The starting design is an antibody Fv modeled against an H-NS histone family protein.

Target: MTTAEALEKIYESLANDNVELDAAIKDLKAALAAEGLKEAVVEPTRLAQNNRQGRKLMQSYFKKKGVTVTFAA

Starting design: VH: QVQLVQSGAEVKKPGASVKVSCKGSGYKFTLGRIHWVRQAPGQRLEWIGEIRPRNGDTKYNQKFKGRVTLTVDISASTAYMELSSLRSEDTAVYYCARSRKNEFTVVTLRIWGQGTLVTVSS VL: DVVMTQSPLSLPVTPGEPASISCRSSQSLVASNGLIQLNWYLQKPGQSPQLLIYGASDRFSGVPDRFSGSGSGTDFTLKISRVEAEDVGVYYCMQTLQYPFTFGQGTKVEIK

Co-folded model of the target and the binder:
């Protein structure tokens, strides 16, 4: 699947109590590798909450799972 | 635009039941949770419960134990609140509201329905 | 249940003047992940409640910057730097740390 498709699974999971989030992160990691990308660019308006602390918590969790996240401007 | 549209006002007698509907549009209905909140005349907002449309999971305020049932019809993008054994003190405006929740967020009621007046009188 | 207490319950203000609303909880609203589960809503006359502030201090999208929230633990404040006529209504704090979710009594802001 593409990085964009994997990100859609992430957004759906984040809106639903992180249901299957770890599996979605694994799919995103694989998609990034297949596309030669080092980081996922996340649309912050797609998050359940768009605040600094919530974004930092998300980045930390994804990093522990091997995915670097940045946020689109 | 994300919207929640509720059914119309209802007048009921004590002991009856009422079922209020809440139709969501402009988003994928299985995302997030639907909450129900009421406001009796001159009183504070009071949380009744929530339902997660994805799997039907519910949480209820114990104050309403045994009298409230929350359900969803995913194909109609509609949530329902049924309140039974109505009393005069159940006269209130009943709201539905939508939240998203996960470990990275504060739970917020970001989108509200317009409210449904339920009047219970003899 | 977590008890939420607001003061004052009635707040007559002159347009252009500041307003301040206090909310206290019967226990800390700081979750184990450090997020503060305290939100502020405004209910304008004849309308549904609308979200103003979440996480004690973050403005919701489209909320004017004259609104600000502060506090942690059990003591929270909502401030309006210059009250406008459109700000009249009842302000509620709400905790979402523990079921059942609970609201304060409300603070009615009105023009005097």
């Amino acid at each position: 699947m593409t990085t964009a498709e994997a990100l859609e699974k992430i957004y759906e999971s984040l809106a639903n109590d992180n249901v299957e989030l770890d599996a979605a992160i694994k799919d995103l990691k694989a998609a990034l590798a297949a596309e030669g990308l080092k980081e996922a660019v996340v649309e912050p308006t797609r998050l359940a909450q768009n605040n600094r602390q919530g974004r930092k918590l998300m980045q930390s969790y994804f990093k522990k799972k091997g995915v670097t996240v940045t946020f689109a401007a | 635009q994300v919207q929640l549209v509720q059914s119309g006002a209802e007048v009921k007698k004590p002991g009856a039941s009422v079922k209020v509907s809440c139709k969501g549009s402009g988003y994928k209905f299985t995302l997030g949770r639907i909450h129900w909140v009421r406001q009796a005349p001159g009183q504070r907002l009071e949380w009744i419960g929530e339902i997660r449309p994805r799997n039907g999971d519910t949480k209820y305020n114990q104050k309403f134990k045994g009298r409230v049932t929350l359900t969803v019809d995913i194909s109609a993008s509609t949530a329902y609140m049924e309140l039974s054994s109505l009393r005069s003190e159940d006269t209130a405006v009943y709201y539905c509201a939508r939240s998203r929740k996960n470990e990275f967020t504060v739970v917020t009621l970001r989108i509200w329905g317009q409210g449904t007046l339920v009047t219970v009188s003899s | 249940d977590v008890v939420m207490t607001q003061s004052p319950l009635s707040l007559p203000v002159t347009p252009g003047e500041p307003a301040s609303i206090s909310c206290r909880s019967s226990q800390s609203l700081v979750a184990s992940n450090g997020l503060i589960q305290l939100n502020w809503y405004l209910q304008k006359p004849g309308q549904s409640p609308q979200l103003l502030i979440y996480g004690a201090s973050d403005r919701f999208s489209g909320v004017p910057d004259r609104f600000s929230g502060s506090g942690s633990g059990t003591d929270f404040t909502l401030k309006i730097s210059r009250v406008e006529a459109e700000d009249v209504g009842v302000y509620y704090c709400m905790q979402t740390l523990q079921y059942p979710f609970t609201f304060g009594q409300g603070t009615k802001v009105e023009i005097k």

The structures are computed rather than measured, so read every effect on binding as a prediction. Binder residues are marked HC (heavy chain) or LC (light chain) and numbered sequentially along each chain; unmarked residues belong to the target.

CDR-H3 lies at the center, with HC F104 against the target's helical residues L14, L21, L57, M58 and Y61. On one side, HC K28 forms a salt bridge with E12, while HC R33 and HC R52 pair with D17 in a loop. On the other, CDR-H3 and the light chain meet the loop from A48 to N51 and the helix beyond it.

## Variant 1

HC R100->K / LC N33->D is predicted to impair binding severely. Originally, HC R100 rests against A15 and A48, and LC N33 against L57. The variant cannot be placed reliably. A carboxylate beside leucine may be unfavorable, but either substitution could be responsible.

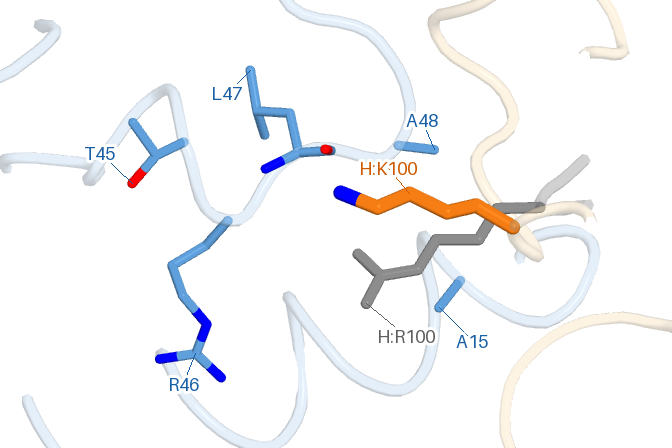
HC R100->K overlaid on the earlier pose, with the old side chain gray, the new one orange, and target residues including A15 and A48 blue. Only one of the repeated predictions is pictured each time, with dashes for its possible hydrogen bonds; the description keeps to bonds found in a majority of the models.

## Variant 2

HC T105->H / LC D58->S gives a much poorer predicted binder of uncertain orientation. Histidine may crowd A48 and Q49, where threonine fits, while serine may fall short of N51, which LC D58 hydrogen-bonds.

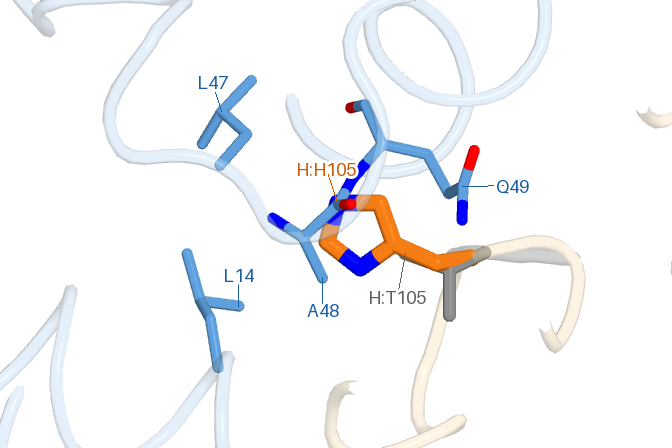
HC T105->H overlaid on the earlier pose, near target A48 and Q49.

## Variant 3

HC R33->H is predicted to be harmful. No dependable pose emerges, but histidine, shorter and mostly neutral, is unlikely to maintain the arginine's salt bridge with D17.

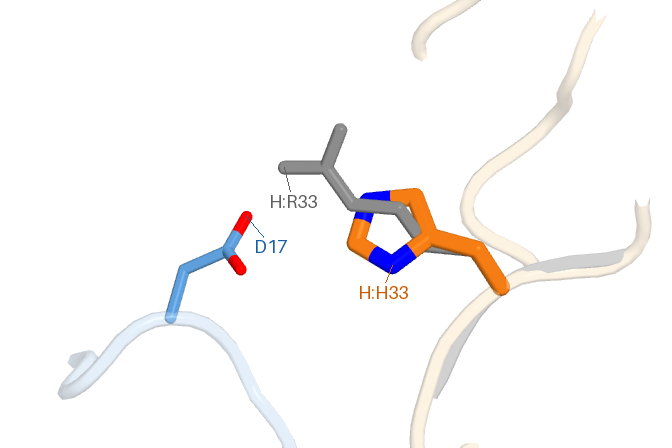
HC R33->H overlaid on the earlier pose, beside target D17.

## Variant 4

HC V106->L makes a far poorer predicted binder. The valine hydrogen-bonds to Q49 through its backbone, which leucine could also do, yet the variant has no well-defined placement. Valine's compact, beta-branched shape may help position the loop.

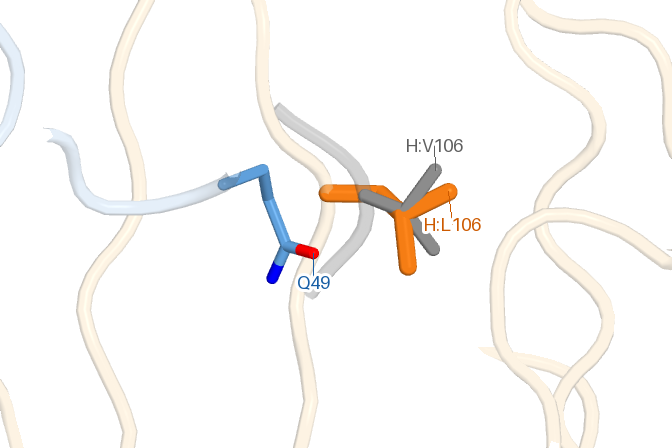
HC V106->L overlaid on the earlier pose, beside target Q49.

## Variant 5

HC R54->Y / HC R110->F is predicted to improve binding greatly and becomes the current lead. Like the arginine, HC Y54 lies against N16 and V19, and nearby HC R52 gains a hydrogen bond to N16. HC F110 gives up a hydrogen bond to the A48 backbone and has no lasting target contact. The tyrosine ring may cover its patch better, although the two effects cannot be separated.

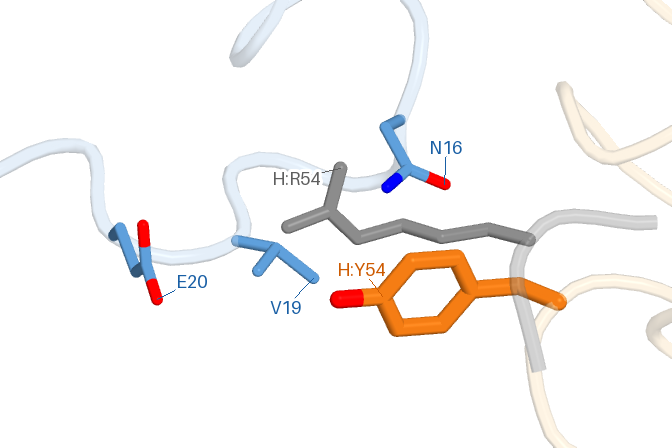
HC R54->Y with target N16, V19 and E20.

## Variant 6

HC T108->R / LC D58->T is predicted to be very harmful. In the current lead, HC T108 grazes Q49 and LC D58 sits against N51. The variant's placement is unresolved; a long arginine may not fit, or threonine may suit N51 poorly.

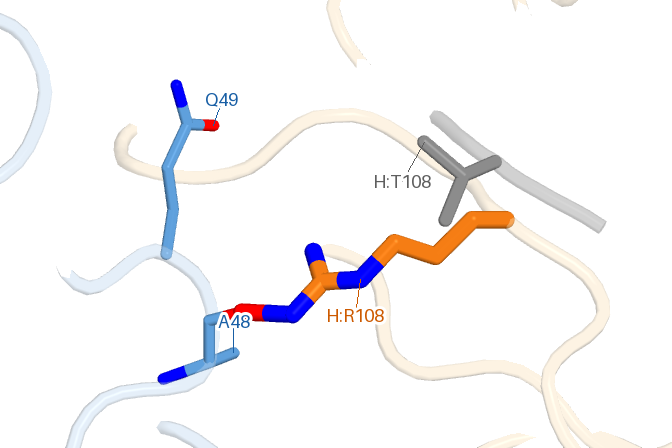
HC T108->R with target A48 and Q49.

## Variant 7

HC L31->F yields a better predicted binder and is carried forward. Both side chains contact A15 and N16, but the ring plausibly covers this helix end more fully. Elsewhere, HC E103 and HC F104 pick up N18, while HC R52 loses its hydrogen bonds to N16 and its packing against D17.

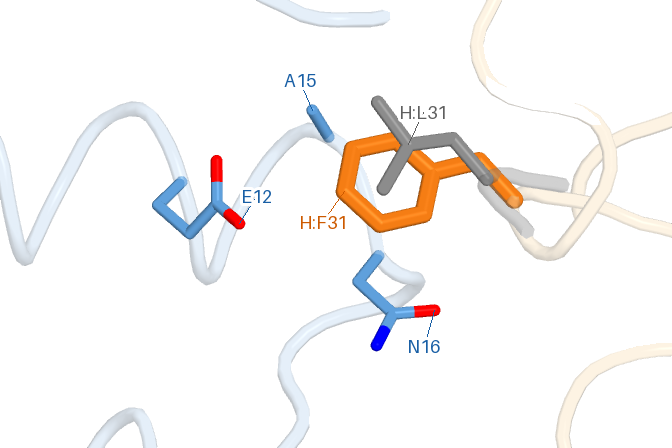
HC L31->F with target E12, A15 and N16.

## Variant 8

HC F104->L is predicted to impair binding sharply. The phenylalanine spans L14, N18, L21, L57, M58 and Y61, and without it the model finds no convincing arrangement. Leucine is also hydrophobic, so the ring's size and flatness probably matter.

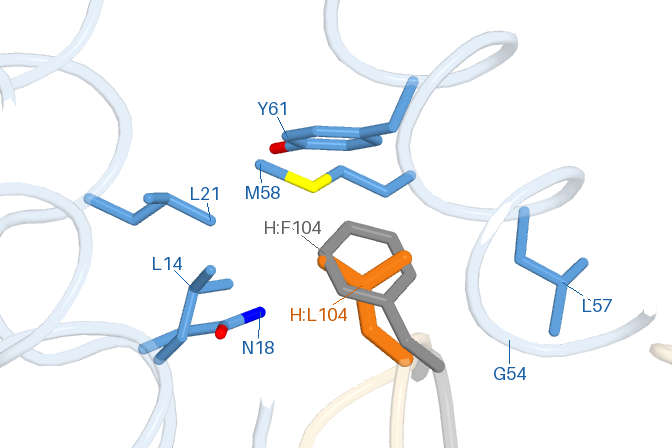
HC F104->L among target L14, L21, L57, M58 and Y61.

## Variant 9

HC R100->V / HC T108->A is predicted to be helpful, and both substitutions join the current lead. Valine stays against A48 without the arginine's hydrogen bond to its backbone, and alanine drops a faint contact with Q49. HC R52 re-engages N16 and D17, while the N18 contacts and the bond from HC K101 to D17 disappear. Smaller side chains may let CDR-H3 settle more comfortably.

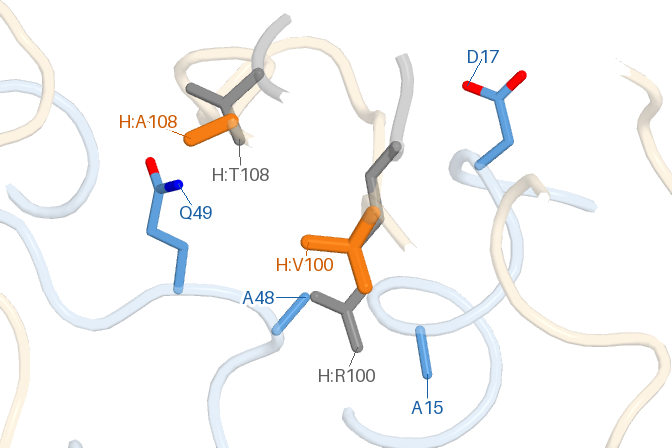
HC R100->V / HC T108->A with target A15, D17, A48 and Q49.

## Variant 10

With LC L35->P, the design is a poorer predicted binder. Proline still meets Q53 and L57, and LC I36 gains a backbone hydrogen bond to Q53. However, LC N33 leaves L57 and HC Y54 leaves V19, suggesting that proline's constrained backbone shifts the fit.

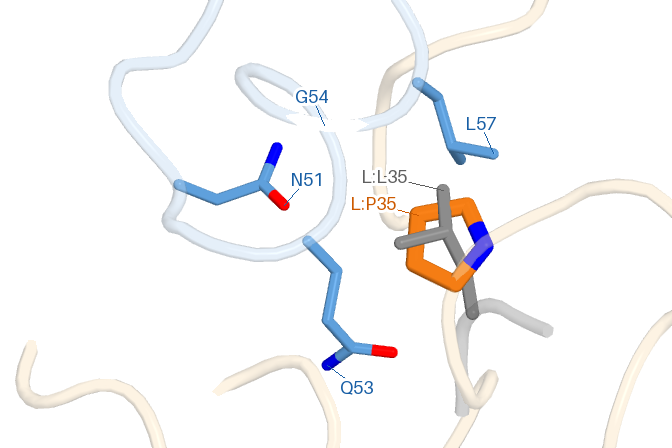
LC L35->P with target N51, Q53, G54 and L57.

## Variant 11

HC V100->Y is predicted to be harmless but no improvement, so valine stays. Tyrosine reaches A15 as well as A48. Around it, D17 trades its salt bridge with HC R52 for hydrogen bonds with HC K101 and HC N102, so gains and losses may cancel.

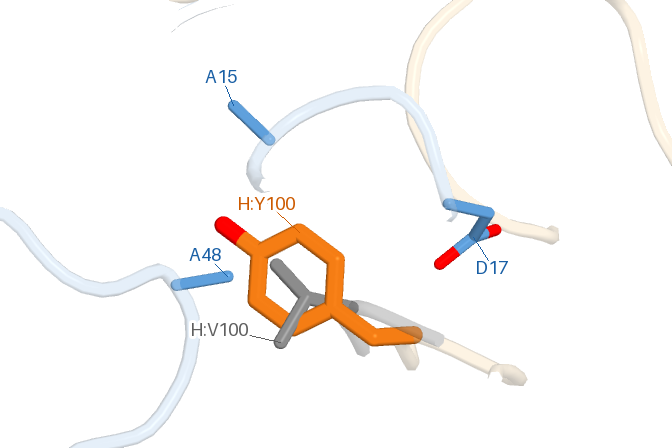
HC V100->Y with target A15, D17 and A48.

## Variant 12

HC F31->G / LC D58->N produces a much poorer predicted binder. The ring covers E12, A15 and N16, whereas glycine only brushes N16. LC N58 preserves the contact with N51. Lost aromatic packing is the likelier cause, though removing the aspartate's charge could contribute.

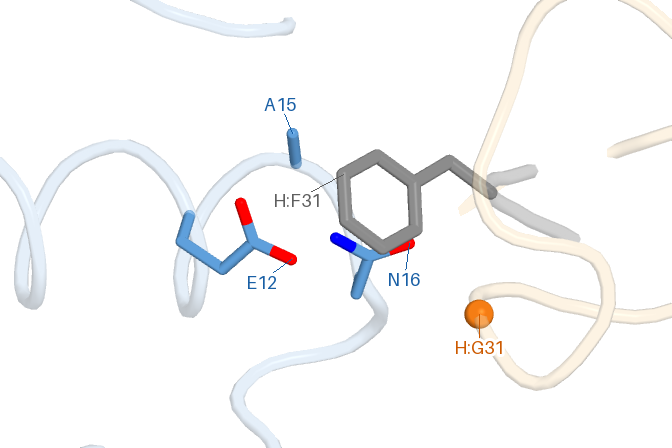
HC F31->G with target E12, A15 and N16.

## Variant 13

HC T30->Y / HC R52->H is predicted to be strongly harmful. HC position 30 remains peripheral, skimming E12 as well as N16. Histidine hydrogen-bonds to N16 but lacks the arginine's packing and salt bridge with D17, which may account for part of the decline.

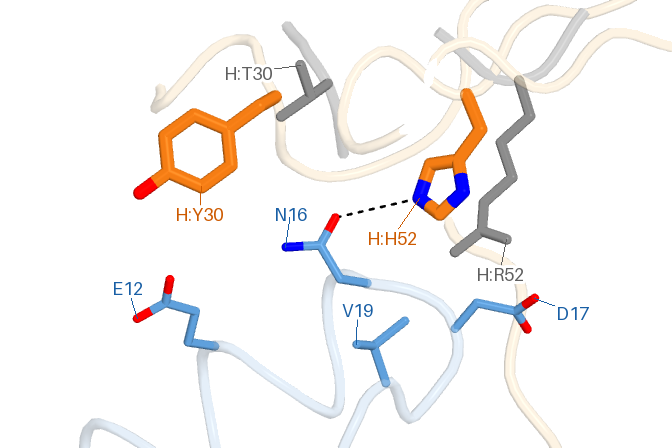
HC T30->Y / HC R52->H with target E12, N16, D17 and V19.

## Variant 14

HC V100->N / HC N102->S is a better predicted binder and becomes the current lead. HC N100 exchanges packing against A48 for glancing contacts with A15, D17 and A48. HC S102 stays against D17 but loses the hydrogen bond to the L14 backbone. HC K101 regains D17 and HC F104 regains N18, while HC R52 loses its salt bridge. These exchanges do not clearly explain the gain.

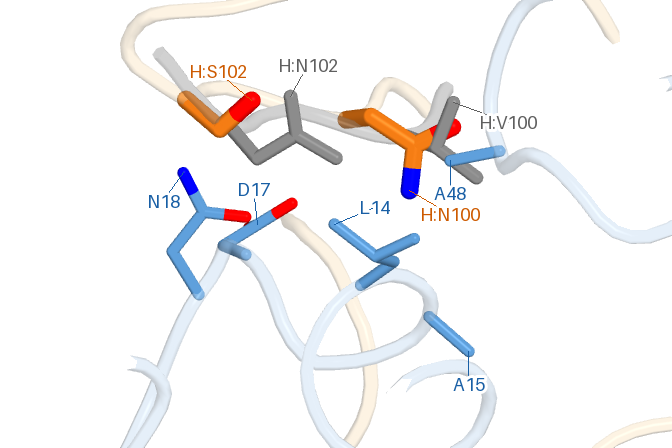
HC V100->N / HC N102->S with target L14, A15, D17, N18 and A48.

## Variant 15

HC R52->D / HC E103->S is predicted to impair binding substantially. The arginine's light contacts with N16, D17 and V19 vanish. HC S103 hydrogen-bonds to N18, which glutamate only grazes, but D17 loses its bond to HC K101 and its packing with HC S102. An aspartate near D17 may be repelled.

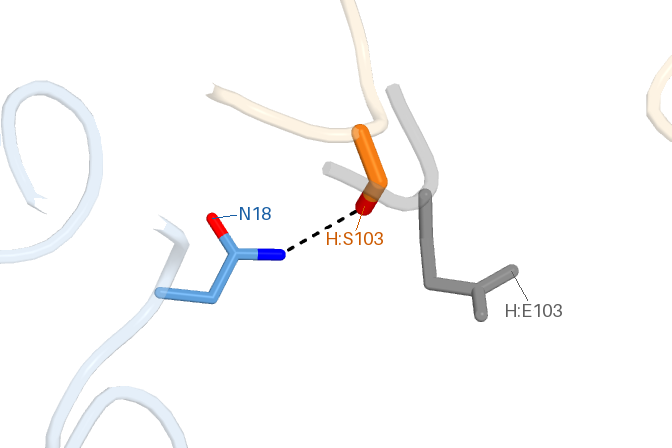
HC E103->S beside target N18.

## Variant 16

HC G32->S / HC V106->Y is a far poorer predicted binder. Serine brushes A15 and N16 where glycine brushes D17. Tyrosine keeps the backbone bond to Q49 and reaches N51, but LC Y54 and LC D58 lose their packing on that loop. As in variant 4, a larger residue may fit poorly at HC position 106.

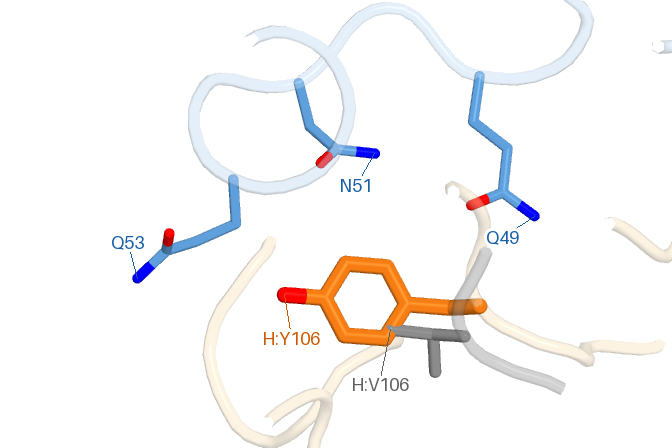
HC V106->Y with target Q49, N51 and Q53.

## What the target favors

Variant 14 is the best overall and a far better predicted binder than the start. It carries HC L31->F / HC R54->Y / HC R100->N / HC N102->S / HC T108->A / HC R110->F.

Final design: VH: QVQLVQSGAEVKKPGASVKVSCKGSGYKFTFGRIHWVRQAPGQRLEWIGEIRPYNGDTKYNQKFKGRVTLTVDISASTAYMELSSLRSEDTAVYYCARSNKSEFTVVALFIWGQGTLVTVSS VL: DVVMTQSPLSLPVTPGEPASISCRSSQSLVASNGLIQLNWYLQKPGQSPQLLIYGASDRFSGVPDRFSGSGSGTDFTLKISRVEAEDVGVYYCMQTLQYPFTFGQGTKVEIK

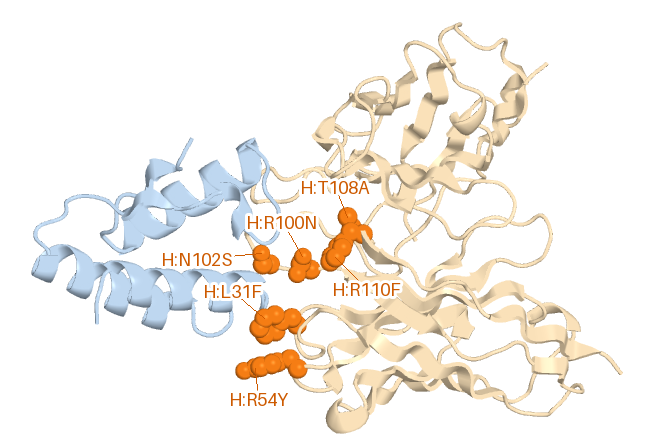
The final complex, with the target pale blue, the binder pale orange and side chains that differ from the start as orange spheres.

The predictions favor an aromatic anchor at HC F104 among the target's hydrophobic helical residues, and another ring at HC F31 over E12, A15 and N16. HC Y54 against V19 and the smaller residues at HC positions 100, 102 and 108 are supported only as parts of pairs, and HC position 100 also tolerates tyrosine.

Around these, HC K28 supplies a positive charge for E12, and the backbones of HC K101 and HC V106 hold D17 and Q49. LC N33 and LC L35 cover L57, while LC Y54 and LC D58 meet N51.

The models favor keeping arginine at HC positions 33 and 52, near D17, and valine at HC position 106. They argue against shrinking the aromatic anchor or placing proline at LC position 35. Removing the HC F31 ring or replacing LC D58 also looks risky, although that evidence comes mostly from paired substitutions.